# Designing a minibinder against a catechol pathway hydratase

The surface covered by this binder combined a hydrophobic stretch of helix, rich in isoleucine and aromatic side chains, with neighbouring loops bearing prolines and a few charged residues. It belonged to 2-keto-4-pentenoate hydratase/2-oxohepta-3-ene-1,7-dioic acid hydratase from Actinomycetes, and the sequence used may represent a single domain.

Target sequence: MRLVSYMDPSGRPAPGADLPDVGVVDLSRVLDAHGVAAPSTVADVFRRGQDYQESVRRVLADVAGDDRQAEARGWVVPPPVALLAPLGERVLIVAAGTNYRSHVEEMGEEPPKKPAWFIKSSNSVIGTGAPVRIPRAAPDMVDFEGEFCVVFGRTCHAVTAADAMDYIGGYTIINDVSARDAFIAIGKATTPEEGRWAWTDMLLGKQFPTFCPMGPVVVTADEIADPADLTITTTLNGRLMQKGHTSDLLVGIPQLIEQMSRYFTFEPGDVLSTGTPAGVGMGRKPPVFMRAGDEVRVAIEGIGELVNTITGP

Starting binder, a three-helix protein of 65 residues: GEARERLSKMNRYFLRFYHKMLTIAVEYTEHRIKESKDREERRELREKLAELLTDRQFAREALAQ

Here is the predicted structure of the unmutated complex.
């Protein structure tokens, strides 16, 4: 299934599904007409479990076979569809840093013994089509990081790599937008204590409002045969910036889930981002950063394109 | 001792990282000056570049000590 959240004509967020040759259908209307309980959000589709998801999948397959009925019944959301961040609620977002070989090499670093990790604030999340806002506090070096993400379908804590794939409900894209201005503060540190404070400032550079574009959809796990065999690209104003492949991950998805689930309990709908490939703006020659009026696109094979405009302070 | 050596390595690590980040900022600002068609924007960028170059020279001198 290709699950979306969209803004309905009355100004309320609603769960939907993107159906080939039909368009976006409203999940609540479709499921109600078929005697299946409507989910409150896309995240709720995962929370309700596998039997519920199979019922939803079966209904959506029938609807996809008869687009004229879907239009006649008013299940199709009229284009243009205002897509939102796909989960429909606040979720935990854990991200891996320095997890692509090509990115570690472009930064002039050695492969780490383990991936760095951090959280993206759930308040930073926006959907495809929404603007990334340049913050007044760090306006000069706003950077893109296209990332392939796991969406959990089951409560996941202390899970082994051997079992890890069973806990995946789906996949999506983020842009781990980063204000690199904060990276300069680390170098002003003259003591270990000041160095630790500067590291916290660097992490804050990833937390500004709008700094976690997510979407355009969540694809359910059955839509991706091999998540280790996907191409990811980022373009800025139509120019190719990043091009990577998920086989280049230093720590693979099963091992990443094992490592992170020691510390986190992931609930259905929570997100684990796998890192970014080479071609981030700070790693380019000359360096490239996003400015007001720019457009950034992150595309992942089997998912789609996450597209955002950049607006000024 | 070993603790003193670790502290020394940490200070030089921060200085090297600072110099690296300032170099990225300098190169980006130089590129923006080259591409800008707005005289006032170029003036502001040149002022910023001068500050960055001063800070980078300071970092370079500290690393040489």
């Amino acid at each position: 299934m290709r699950l979306v959240s969209y803004m309905d004509p009355s100004g309320r967020p609603a769960p939907g599904a993107d159906l080939p040759d039909v368009g976006v259908v409203d999940l609540s209307r479709v499921l109600d007409a078929h005697g299946v309980a409507a989910p409150s959000t896309v995240a709720d589709v995962f929370r309700r479990g596998q039997d519920y998801q199979e019922s939803v999948r079966r209904v959506l397959a029938d609807v996809a076979g008869d687009d004229r009925q879907a239009e006649a019944r008013g299940w199709v959301v009229p284009p243009p569809v205002a897509l939102l961040a796909p989960l429909g609620e606040r979720v935990l977002i854990v991200a891996a840093g320095t997890n692509y070989r090509s990115h570690v090499e472009e930064m002039g670093e050695e492969p780490p013994k383990k991936p760095a990790w951090f959280i993206k604030s759930s308040n930073s999340v926006i959907g495809t089509g929404a603007p990334v806002r340049i913050p007044r506090a760090a306006p000069d070096m706003v950077d893109f990081e296209g990332e392939f993400c796991v969406v959990f379908g089951r409560t996941c804590h202390a899970v082994t790599a051997a079992d890890a794939m069973d806990y995946i409900g789906g996949y999506t894209i983020i842009n781990d937008v980063s204000a690199r201005d904060a990276f300069i503060a680390i170098g002003k540190a003259t003591t270990p204590e000041e160095g630790r404070w500067a590291w916290t400032d660097m992490l804050l550079g990833k937390q500004f409002p709008t700094f976690c574009p997510m979407g355009p959809v969540v694809v359910t796990a059955d839509e991706i045969a091999d998540p280790a065999d996907l191409t990811i690209t980022t373009t800025l104003n139509g120019r190719l910036m990043q091009k990577g492949h998920t086989s280049d991950l230093l720590v693979g998805i099963p091992q990443l889930i094992e490592q992170m689930s020691r510390y986190f309990t992931f609930e259905p709908g929570d997100v684990l981002s796998t890192g970014t490939p080479a071609g981030v703006g700070m790693g380019r020659k000359p360096p490239v950063f996003m400015r007001a009026g720019d457009e950034v696109r992150v595309a992942i094979e089997g998912i789609g394109e996450l597209v955002n405009t950049i607006t000024g302070p | 001792g070993e603790a003193r050596e670790r502290l020394s390595k940490m200070n030089r690590y921060f200085l090297r990282f600072y110099h690296k980040m300032l170099t990225i900022a300098v190169e980006y600002t130089e590129h923006r000056i080259k591409e800008s068609k707005d005289r006032e924007e170029r003036r502001e960028l040149r002022e910023k570049l001068a500050e960055l170059l001063t800070d980078r020279q300071f970092a370079r001198e500290a690393l040489a000590q």

All structures and binding outcomes described here came from computation, and none was measured. In the starting model, the binder's second helix lay along the target and supplied most of the contacts. A script chose the mutations, and each variant was built on and compared with the current lead, the best design up to that point. Mutated residues are always the binder's.

1. The first variant was K20R+E27L+Y28Q, all in the second helix. K20 had hydrogen-bonded to the backbone of target M107, E27 had formed a salt bridge with target K285 and touched P287, and Y28 had rested on target P287 and F289. The variant ranked lower than the starting design. It could not be placed reliably on the target, so the responsible mutation remained unclear.

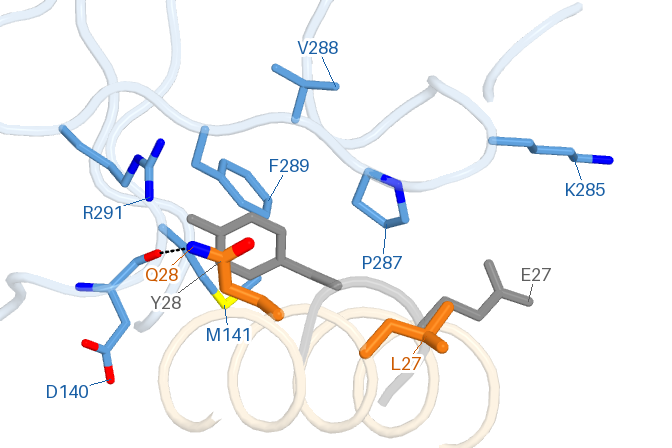
Y28Q and E27L near target K285, P287 and F289, with old side chains in gray, new ones in orange and target residues in blue. Only one of the repeated predictions is pictured each time, with dashes for its possible hydrogen bonds; the text goes by what most predictions agree on, which may be fewer bonds.

2. A25I+E41K changed a second-helix alanine that touched target M141 and a third-helix glutamate that only grazed target R291. This pair underperformed the start in silico. No dependable binding geometry emerged, although isoleucine's branching close to the backbone may have been awkward in this helix.

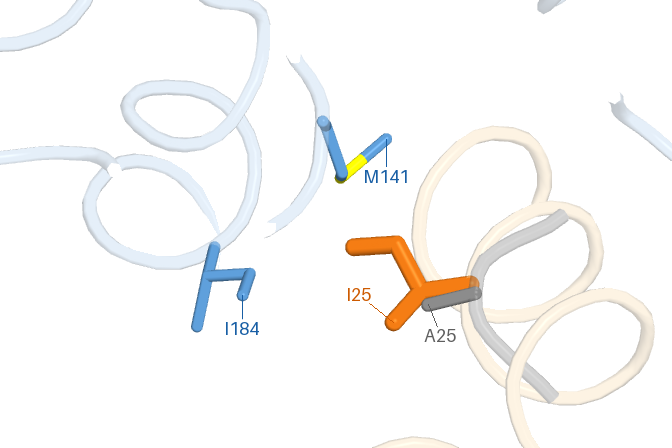
A25I beside target M141 and I184.

3. Y18M+A25L replaced the same alanine next to target M141, along with a second-helix tyrosine lying across target I184, G187 and K188. It ranked below the starting design. With its position on the target uncertain, loss of the broad tyrosine ring was only one possible explanation.

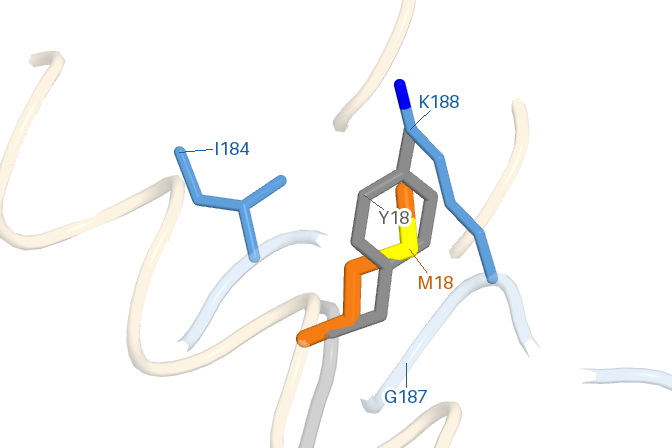
Y18M beside target I184, G187 and K188.

4. Y28M+K48H altered the ring against target P287 and F289 and a third-helix lysine that paired with target D140. The variant ranked far lower. Its modelled complex was too uncertain to interpret, but giving up an aromatic contact and a full positive charge together was plausibly costly.

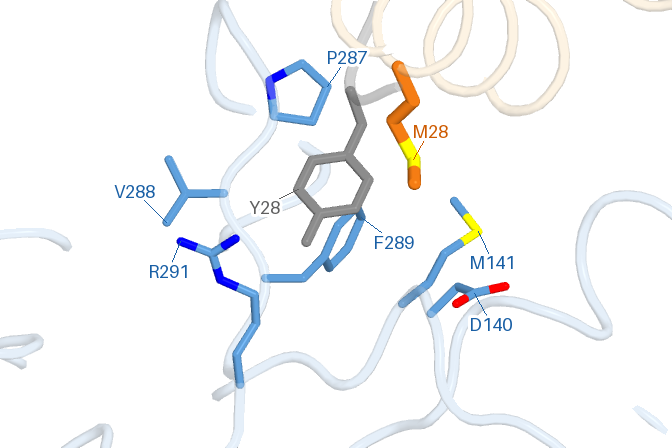
Y28M among target D140, P287, F289 and R291.

5. In F14T+K37G, the second-helix phenylalanine had contacted target I186, A189 and G195, while the loop lysine had no lasting target contact. This variant outperformed the start in silico and became the current lead. T14 still touched target I186, and it also met W199 and hydrogen-bonded to it. Binder R6 gained contacts with target K188, A189 and the G187 backbone, while binder F17 lost target I186. A small polar residue may have let this end settle more favorably, though the glycine could also have contributed.

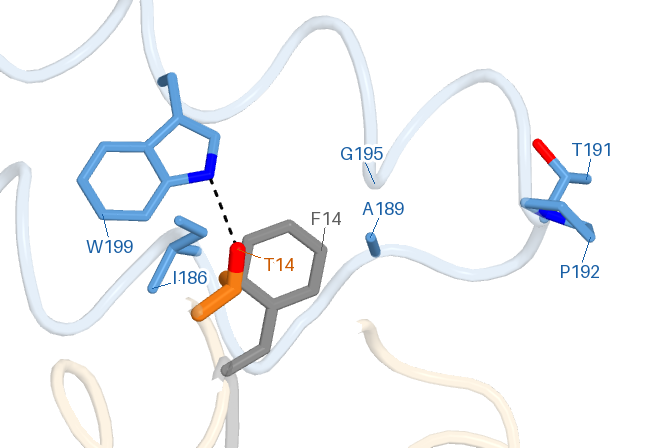
F14T among target I186, A189, G195 and W199.

6. T14Y+A25M changed the threonine beside target I186 and W199 and the alanine beside target M141. The result ranked lower than the current lead. Y14 returned to the old phenylalanine's partners, target I186, A189 and G195, and both the W199 hydrogen bond and binder R6's recent contacts disappeared. M25 simply kept target M141. This reversal suggested that a large ring suited position 14 less well than threonine.

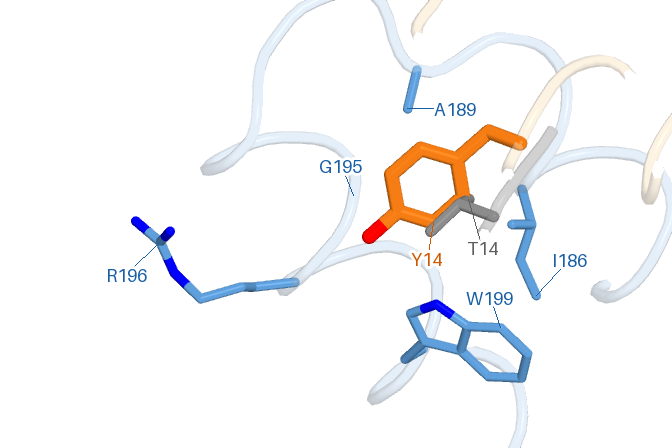
T14Y among target I186, A189, G195 and W199.

7. Y13K+A25L+H31V spanned the second helix, at residues touching target W199, M141 and P286, respectively. It ranked higher, and all three mutations were carried forward. Each position kept its partner, and L25 also reached target I184. Binder M10 gained target I186 and binder Y18 gained F183, while binder R6 lost target K188 and A189 and binder K20 lost a salt bridge to target E109. Leucine may have filled a hydrophobic gap, but it had also appeared in variant 3, so the accompanying mutations evidently mattered.

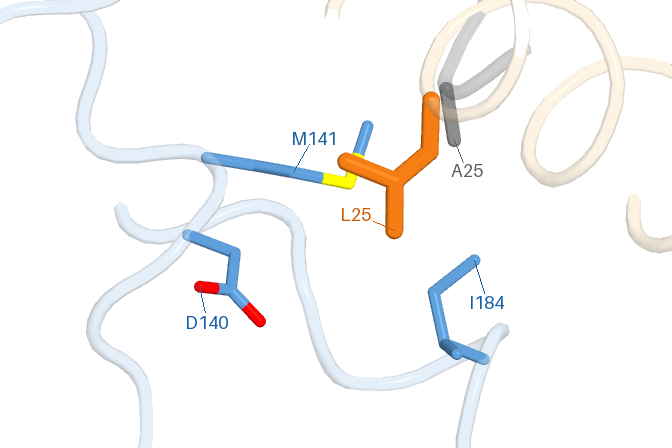
A25L beside target D140, M141 and I184.

8. E27R+R32Q replaced a glutamate resting on target P287 and a second-helix arginine close to the like charge of target R291. In silico, it underperformed the current lead by a wide margin. No trustworthy placement was found. Removing a repulsion would ordinarily help, which cast some suspicion on the charge reversal at position 27.

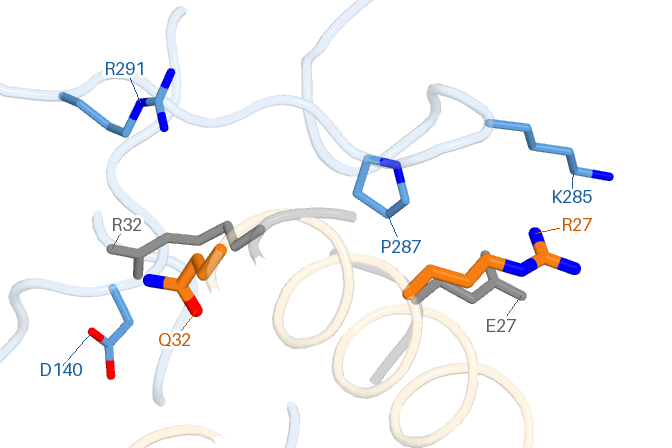
E27R and R32Q near target D140, K285, P287 and R291.

9. K13P+E27Q changed the lysine against target W199 and the glutamate against target P287. This variant ranked far lower. There were no reliable contacts to inspect, but proline lacks a backbone hydrogen-bond donor and may have disturbed the second helix. Losing the negative charge at position 27 could also have mattered.

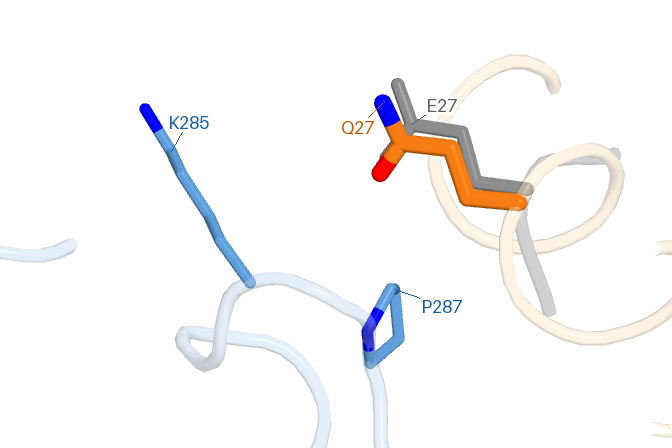
E27Q beside target K285 and P287.

10. R6H+L25F altered a first-helix arginine then touching target T190 and the leucine against target M141 and I184. It ranked well below the current lead. H6 kept target T190 and hydrogen-bonded to the A189 backbone, F25 added target R180, and binder E35 paired with target R291. However, binder K13 and T14 both lost target W199. The bulkier ring or the shorter histidine may have shifted the binder, trading useful contacts for less valuable ones.

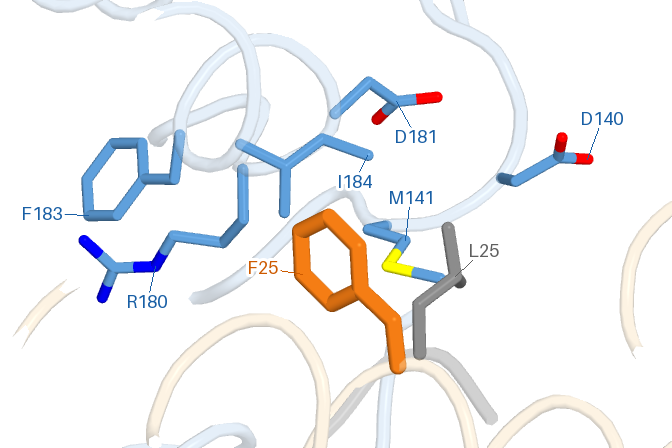
L25F among target M141, R180, F183 and I184.

11. In M21F+E51Q, the second-helix methionine had nestled among target M141, R180, F183 and M282, and the third-helix glutamate had formed a salt bridge with target K188. The pair underperformed heavily in silico. Its binding arrangement was unresolved. A rigid ring might not have fitted where flexible methionine did, and glutamine could not preserve the charge pair.

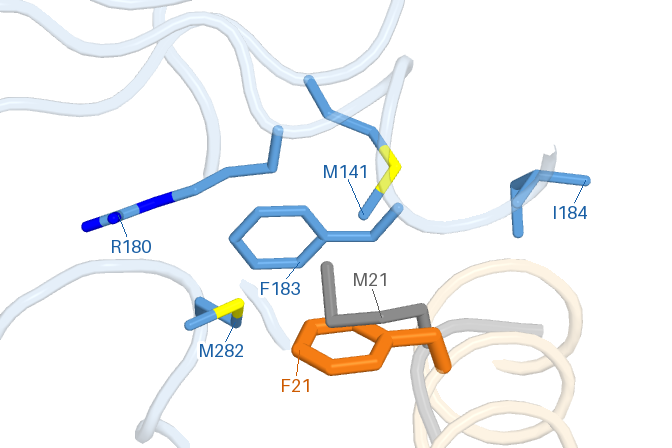
M21F among target M141, R180, F183 and M282.

12. L25A+Y28D+E44A changed the leucine on target M141 and I184, the tyrosine on target P287, V288 and F289, and a third-helix glutamate with no persistent target partner. The variant ranked lower. A25 merely brushed target I184, and binder K13 lost target W199. D28 kept target F289 and formed a salt bridge with R291, while binder R32 paired with target D140. The new charge pairs apparently did not make up for the lost hydrophobic packing.

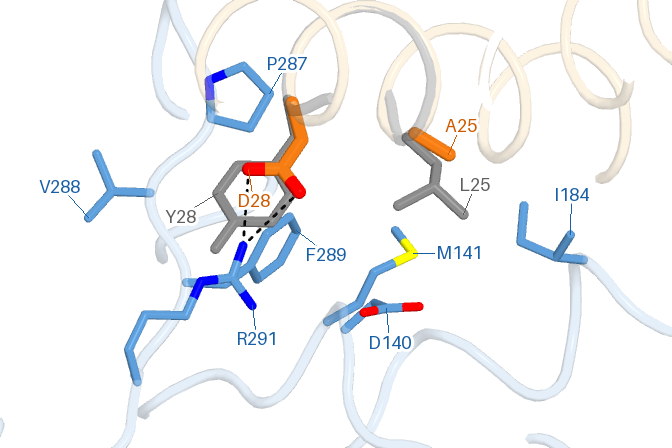
Y28D and L25A near target M141, I184, F289 and R291.

13. M10Y+L22F+K48H replaced a loop methionine touching target I186, a second-helix leucine touching target I184, and the lysine paired with target D140. It ranked far below the current lead. The prediction gave no clear placement, leaving crowding by the new rings and loss of the salt bridge as possible causes.

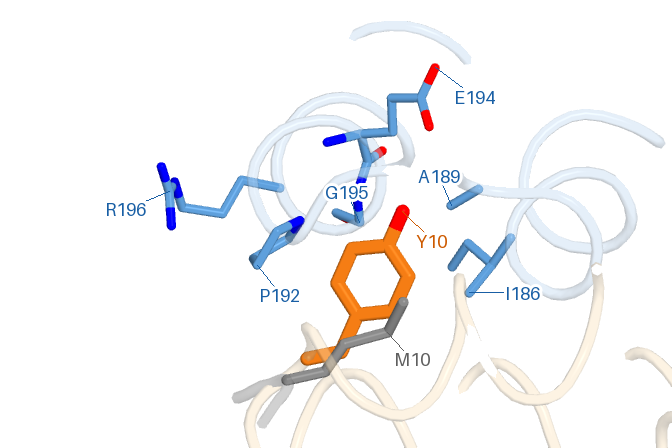
M10Y near target I186, A189 and G195, with the variant superimposed on the earlier design's pose.

14. L22Y+Y28L exchanged residue types between the leucine on target I184 and the tyrosine on target P287, V288 and F289. The swap underperformed badly in silico. Without a credible complex, contacts could not explain this, though position 22 may have had little room for a ring and position 28 may have benefited from one.

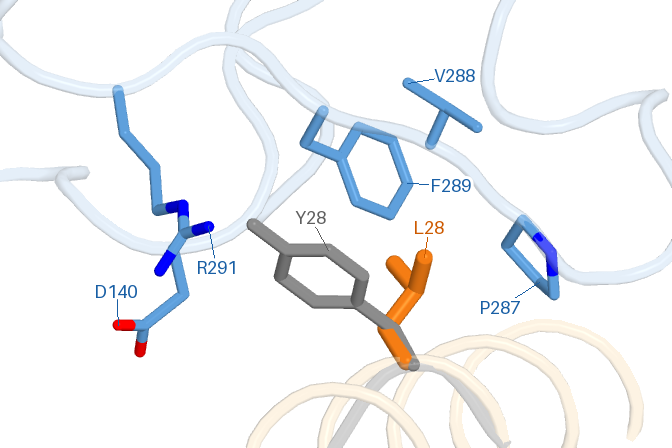
Y28L near target P287, V288 and F289, with the variant superimposed on the earlier design's pose.

15. Y28W+E40V changed that tyrosine on target P287, V288 and F289, plus a third-helix glutamate without a regular target contact. This variant ranked higher and became the current lead. W28 kept those partners, reached target R291 and hydrogen-bonded to the D140 backbone. Binder R32 left its like-charge contact with target R291 and paired with D140, while binder E35 paired with R291. Binder T14 traded packing on target W199 for G195 but kept its hydrogen bond. Tryptophan's larger ring and NH donor probably suited these loops, although its effect was not separated from E40V.

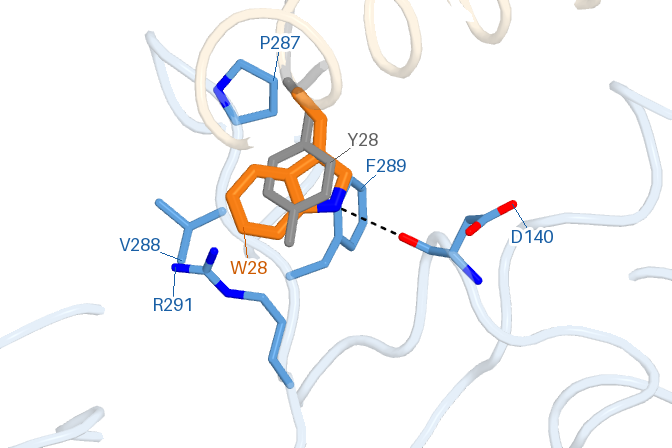
Y28W among target D140, P287, V288, F289 and R291.

16. L22I+W28Y altered the leucine on target I184 and the tryptophan spanning target D140, P287, V288, F289 and R291. It ranked much lower. I22 scarcely reached I184, and Y28 retained only P287 and F289. Binder R32 again sat near target R291, binder M10 and T14 lost target G195, and binder Y18 lost its hydrogen bond to target G187. Either mutation, or both, may have loosened the fit along the helix.

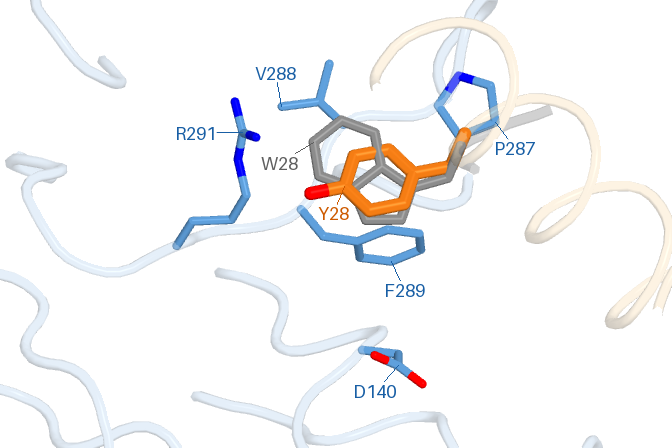
W28Y among target D140, P287, V288, F289 and R291.

The best design overall was variant 15, which carried Y13K+F14T+A25L+Y28W+H31V+K37G+E40V. It ranked far higher than the start, and its interface was predicted with confidence.

Final sequence: GEARERLSKMNRKTLRFYHKMLTILVEWTEVRIKESGDRVERRELREKLAELLTDRQFAREALAQ

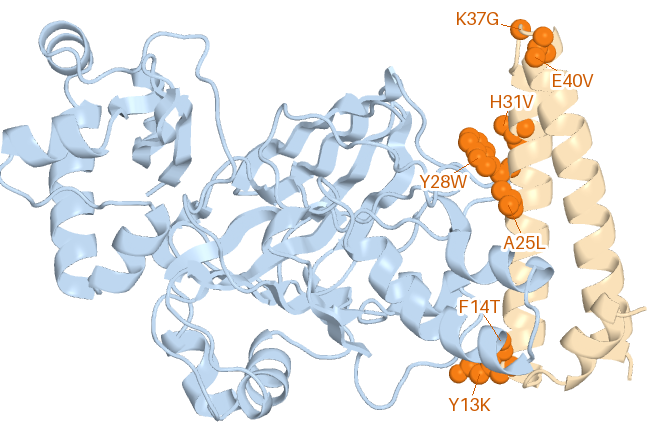
The final complex, with the target in pale blue, the binder in pale orange and side chains that differ from the start as orange spheres.

The predictions favored a binder with a largely hydrophobic face on its second helix. Binder F17, Y18, M21, L22, I24 and L25 covered the patch around target M141, F183, I184 and M282, with flexible methionine at 21 and leucines at 22 and 25. At one end, the preferred designs had a small hydrogen-bonding threonine at 14 facing target W199. At the other, the best had tryptophan at 28, lying against target P287 to F289 and bonding to the D140 backbone. Salt bridges lined the edge, joining binder R32 and K48 to target D140, binder E35 to target R291, and binder E51 to target K188.

The predictions disfavored variants that put aromatic rings at binder positions 10, 14, 21, 22 or 25, shrank residue 28, placed proline at 13, or replaced E27, K48 or E51. Because mutations always came in groups, these preferences remained inferences about individual positions.